The target was a DUF6894 domain-containing protein from Nitrobacteraceae: MPRYFFNVEDGHRLFDPTGFVCDGDTDAIIRAAVLAIGVSLDKPEDDPERRIAIINEDGREIGNVPVYSKPSYENPAQ

The starting design was an 88-residue minibinder: MVRIRKFNLDGNEFIIRDDKATVSSGNIRLIEPIPKDKYRIFVFKDEKDGTLYFVIVTKDGVQVFIIDANMESTRVPIPKSDIEVIEE

In silico complex, binder last:
Amino acid sequence: MPRYFFNVEDGHRLFDPTGFVCDGDTDAIIRAAVLAIGVSLDKPEDDPERRIAIINEDGREIGNVPVYSKPSYENPAQ
Amino acid sequence: MVRIRKFNLDGNEFIIRDDKATVSSGNIRLIEPIPKDKYRIFVFKDEKDGTLYFVIVTKDGVQVFIIDANMESTRVPIPKSDIEVIEE
């Protein structure tokens, strides 16, 4: 089962030195989203560009998950 | 006592209990509940298009984080007036 790394990125970069074994890209995305949700609830207002980058074993970023919501036309988050 | 919260999003009825969640769609399935100290996250996947729904239940209410198959995401706060609360 492949290993993924979850780096927290804002003005600084916190590297994930261990990573986690996931069942595939979808499982990794779920884990990244859960991390992003947890960060947003612990620090509701912080760097608006903070995101969780998902890195596969080849070192390729397969996607990223924003920690904070972007403005919407209707009911913004929080 | 068990509290049940019901709300609709994208034509689907989500039903949230303390440690369980269901949805009325035939294509959307609960993948897992994720327990935390101060909140709960229920992860659903739409098997038709791969969209992920993260139902976040906190003391302040319910928010849904949606990530589609293209990694485009949004957060949808569920107004308290849209949530039916039932106590058993």

The binder laid its strands across a target helix and the strand beside it. Along the helix, binder V43 and L52 met target I30, binder I34 and I41 met target V34, and binder Y39 and T58 met target L41. Binder I41, F54, I56 and F65 gathered around target I37. Binder F65, I67 and M71 reached the target strand, while binder R75 hydrogen-bonded to target S40 and the backbone of target V67.

All structures and outcomes here were computed, and none was measured. Each candidate made several replacements in the baseline, the best design up to then, so no outcome can be pinned on just one.

V43Y, L52V and S73I were predicted to destabilize the complex severely. The new isoleucine rested against target V65 and P66, but binder positions 43 and 52 both let go of target I30, and the pose shifted. One enlarged side chain and one shortened one probably fitted that patch poorly.

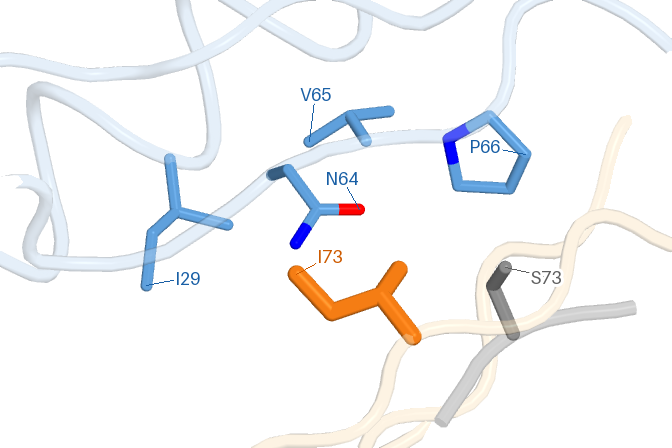
S73I near target I29, N64, V65 and P66, with the old side chain gray, the new one orange and target residues blue. The close-ups each come from a single predicted structure, whose polar contacts are dashed; the text goes by what most predictions agree on, which may be fewer bonds.

Y39T, V43I and I67L came out behind in the prediction. Threonine still reached target L41, but binder I43 only grazed target I30, and binder L67 gave up target V65. Even these conservative hydrophobic swaps loosened contacts, suggesting that shape mattered.

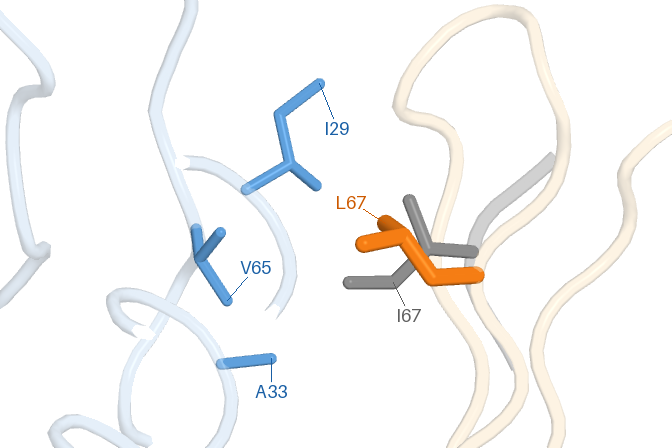
I67L with target I29, A33 and V65.

K45R, F54Y and I67T made a much poorer predicted binder. Arginine lost a faint contact with target T26, tyrosine lost target I37, and threonine lost target V65 as the pose moved. The two added hydroxyls may have been costly on so nonpolar a surface.

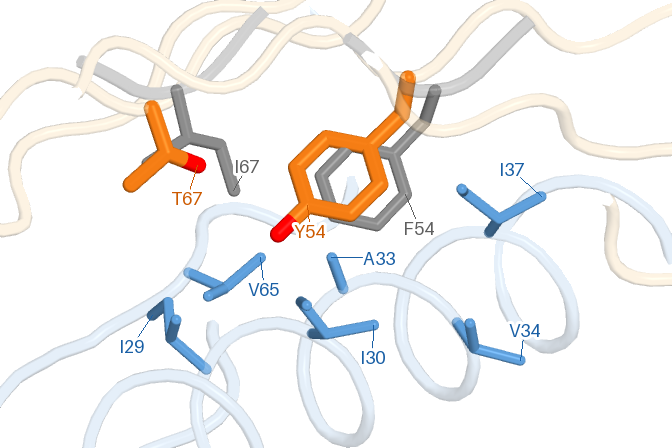
F54Y and I67T with target I29, I30, A33, V34, I37 and V65.

M1S, D10N and E47K were computed to be favorable, and this candidate became the baseline. All three lay in binder loops, with no lasting target contact before or after, so the contacts did not explain the gain. The binder's net charge did become more positive.

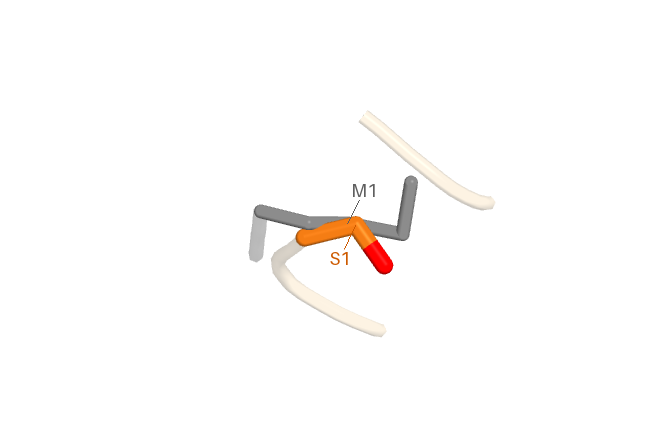
M1S, with no target residue near enough to draw.

L52N, F54I and S73I were predicted to be very harmful. Polar asparagine left target I30, while binder I54 kept that residue but traded target A33 and I37 for I29. Binder I73 found target I29 and V65, yet the shifted pose lost contacts with target L41 and put binder K36 near the like-charged target R31.

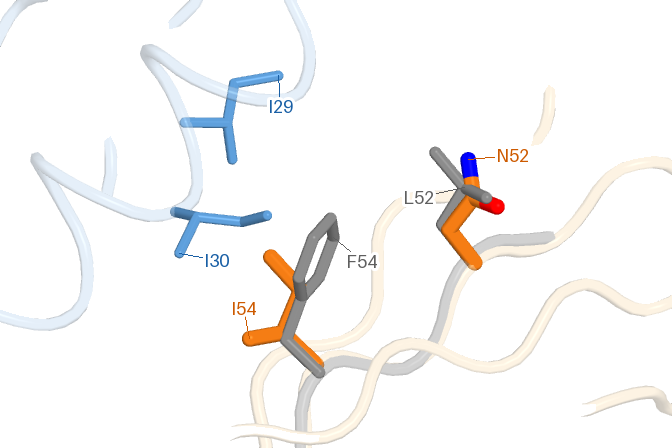
F54I and L52N with target I29 and I30, the old binder overlaid on the new pose.

With V43S, F54Y and I56V, the prediction fell far behind, and the binder could not be placed reliably. The original side chains had covered target I30, A33 and I37. Shrinking two and adding polarity plausibly left too little hydrophobic surface to hold the helix.

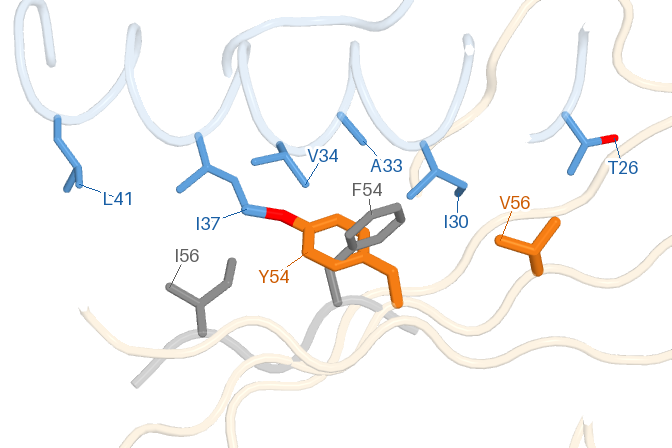
F54Y and I56V with target T26, I30, A33, V34, I37 and L41.

I34E, F54M and F65M were computed to be strongly unfavorable. Binder position 34 had no firm contact in this baseline and gained none. Both methionines kept target A33 but lost target I37, suggesting that flexible chains could not cover the helix as the broad rings had.

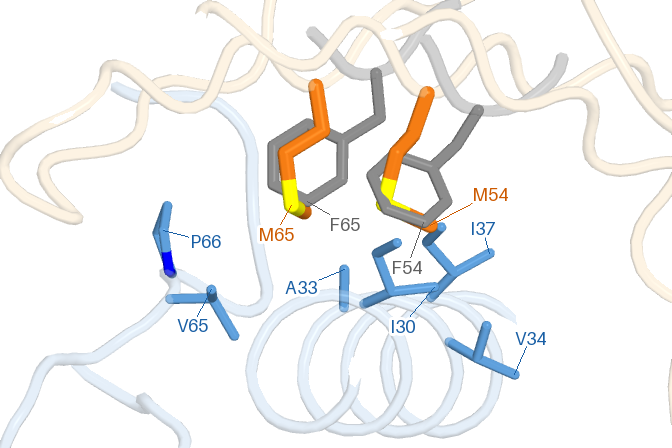
F65M and F54M with target I30, A33, V34, I37, V65 and P66.

The candidate with I41V, V43L and F54Y was a far poorer predicted binder. The shorter valine no longer reached target I37, and binder L43 and Y54 both slid from target I30 to V34. In the altered pose, contacts with target L41, G63 and V65 were lost too.

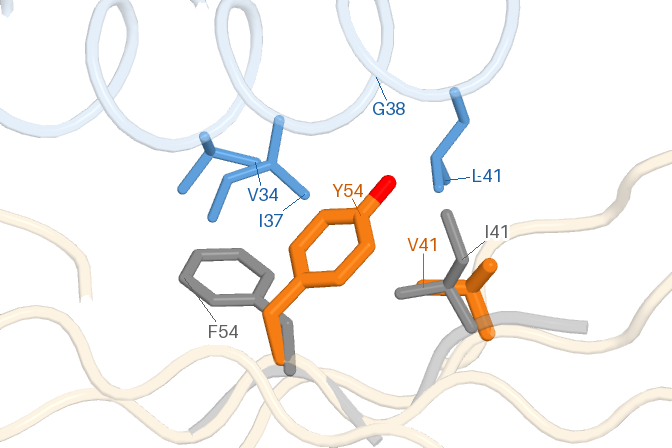
F54Y and I41V with target V34, I37, G38 and L41, the old binder overlaid on the new pose.

I41M, I56L and R75A were predicted to destabilize the complex greatly. Methionine kept target I37, but leucine moved from there to target L41. Alanine could not make the arginine's hydrogen bonds, and binder F65 lost target A33 and V65. New backbone hydrogen bonds to target K70 and S72 apparently did not compensate.

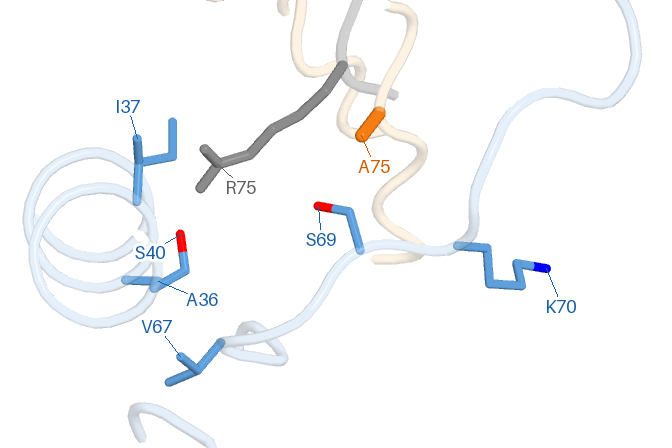
R75A with target A36, I37, S40, V67, S69 and K70.

I41Y, T58I and S73T came out far behind in the prediction. The bulky tyrosine left target I37 for I30 and V34, and binder I58 lost target L41. Binder T73 gained a hydrogen bond to the backbone of target N64, but the pose shifted and binder L52, F54 and I67 each shed a contact.

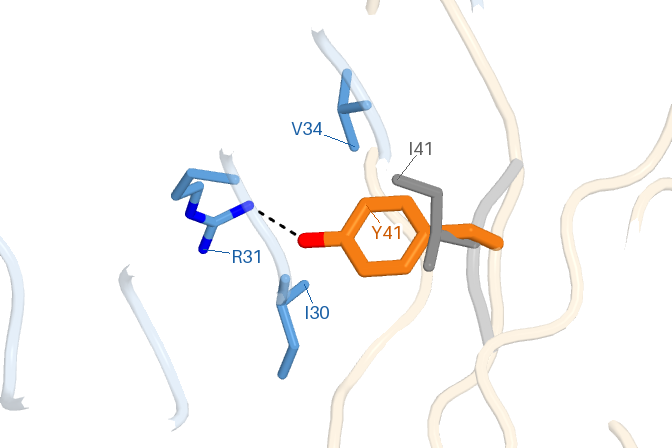
I41Y with target I30, R31 and V34, the old binder overlaid on the new pose.

For I34M, M71I and R75K, the computed effect was highly unfavorable. Binder M34 made no steady contact, and binder I71 preserved those with target I29 and G63. The clearest change was that lysine lost both hydrogen bonds, hinting that positive charge alone could not replace arginine's reach and multiple donors.

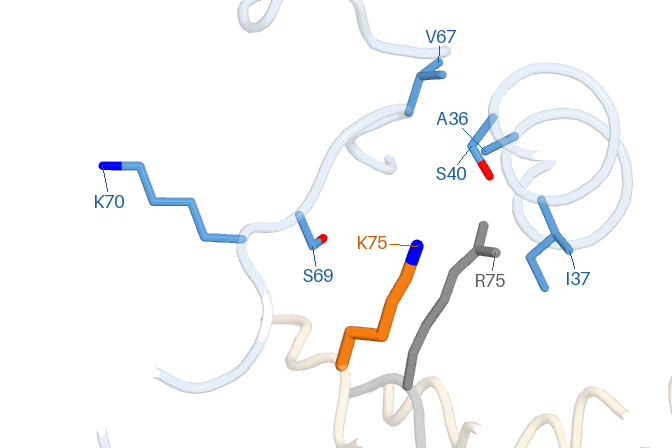
R75K with target A36, I37, S40, V67, S69 and K70.

E32N, F65Y and M71L were predicted to be harmful. Binder position 32 stayed out of contact, and leucine kept target I29 and G63. Tyrosine held target I37 and V65 but lost A33, perhaps because its hydroxyl suited the nonpolar groove between helix and strand poorly.

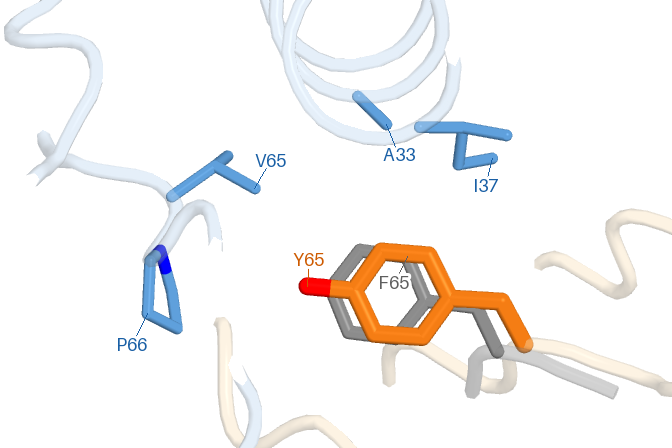
F65Y with target A33, I37, V65 and P66.

I41L, F65E and M71L gave a poorer predicted binder. Binder L41 moved from target I37 to V34, and binder L71 lost target G63. Glutamate retained only target I37 of the ring's three partners, consistent with a charged group being ill suited to that groove.

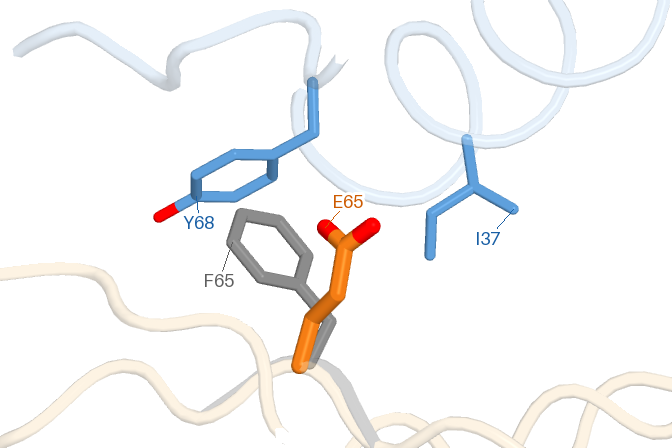
F65E with target I37 and Y68, the old binder overlaid on the new pose.

I56D, F65Y and I67L were computed to be very unfavorable, leaving no trustworthy placement of the binder. The replaced residues had covered target A33, I37 and V65. Burying aspartate against target I37 would probably have been costly, though no new contacts could be assessed.

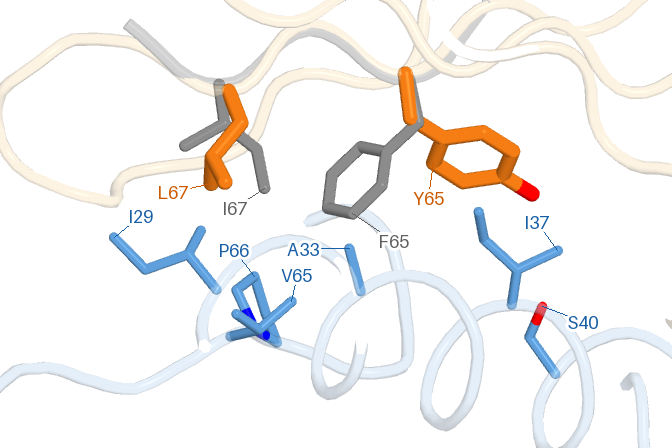
F65Y and I67L with target I29, A33, I37, S40, V65 and P66, the variant overlaid on the earlier pose.

Y39H, I56V and R75Q put the design far behind in the prediction. Histidine kept target L41 and valine kept target I37. The shorter, neutral glutamine rested on target S69 without either of the arginine's hydrogen bonds, and binder F65 lost target A33 and V65.

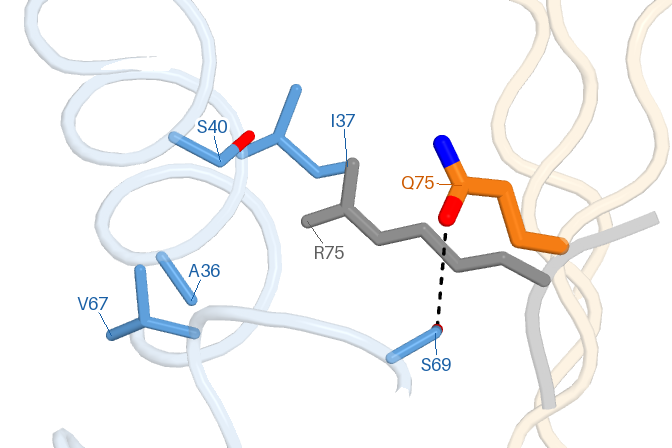
R75Q with target A36, I37, S40, V67 and S69.

N8R, I31L and P33F were predicted to stabilize the complex and were carried into the baseline. Binder positions 8 and 33 stayed off the target, and position 31 still only brushed target I30. Between the two strand replacements, however, binder E32 gained a salt bridge to target R31. Removing proline may have let that strand settle differently.

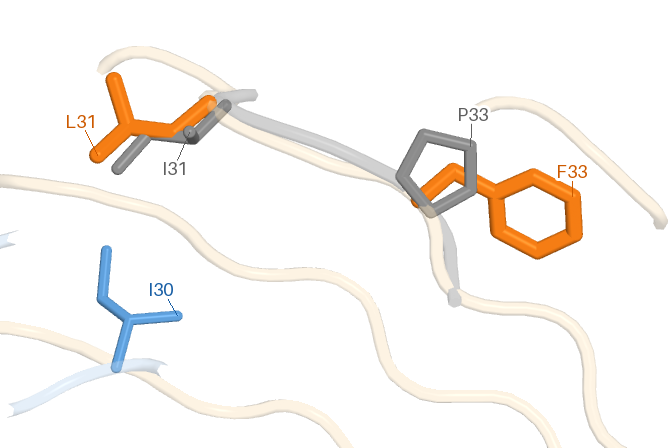
I31L and P33F with target I30.

L31V, F54T and T58F made a far poorer predicted binder. Valine lost the light touch on target I30, and small, polar threonine gave up the ring's three contacts, merely skimming target A33. The bulkier binder F58 hardly met target L41, and binder E32 now lay near the like-charged target D27.

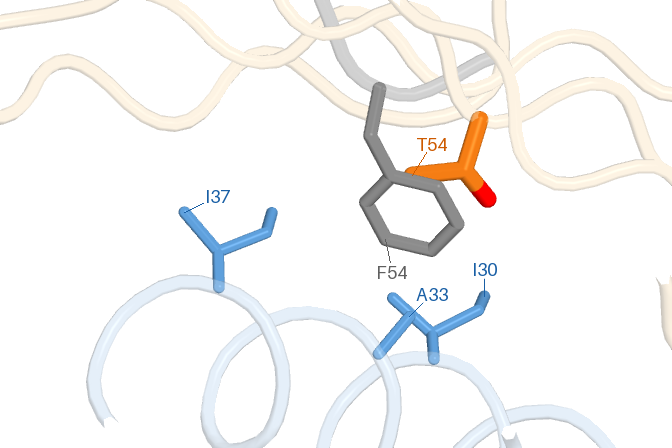
F54T with target I30, A33 and I37.

The best design overall carried M1S, N8R, D10N, I31L, P33F and E47K. It was a far better predicted binder than the start, with a confidently modelled interface: SVRIRKFRLNGNEFIIRDDKATVSSGNIRLLEFIPKDKYRIFVFKDKKDGTLYFVIVTKDGVQVFIIDANMESTRVPIPKSDIEVIEE

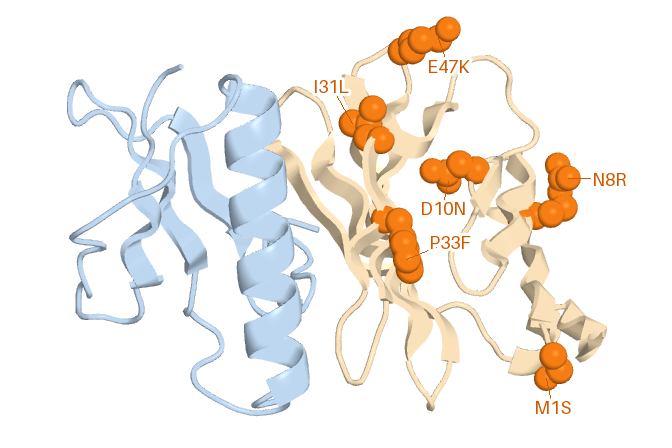
The final complex, with the target pale blue, the binder pale orange and side chains that differ from the start as orange spheres.

For this target, the predictions favored a closely fitted hydrophobic face. Binder F54 and F65 supplied broad, nonpolar rings over target A33 and I37, backed by branched I41 and I56. Binder V43 and L52 covered target I30, binder I67 and M71 held the target strand, and binder I34, Y39 and T58 lined the helix at target V34 and L41. At the edges, the favored design kept binder R75 for its two hydrogen bonds and binder E32 opposite target R31.

Candidates that put hydroxyls or charges in the hydrophobic center, reshaped its side chains or replaced the arginine all fared worse in the predictions, even when they gained contacts around binder position 73. The favored replacements lay at or beyond the rim and left that center intact.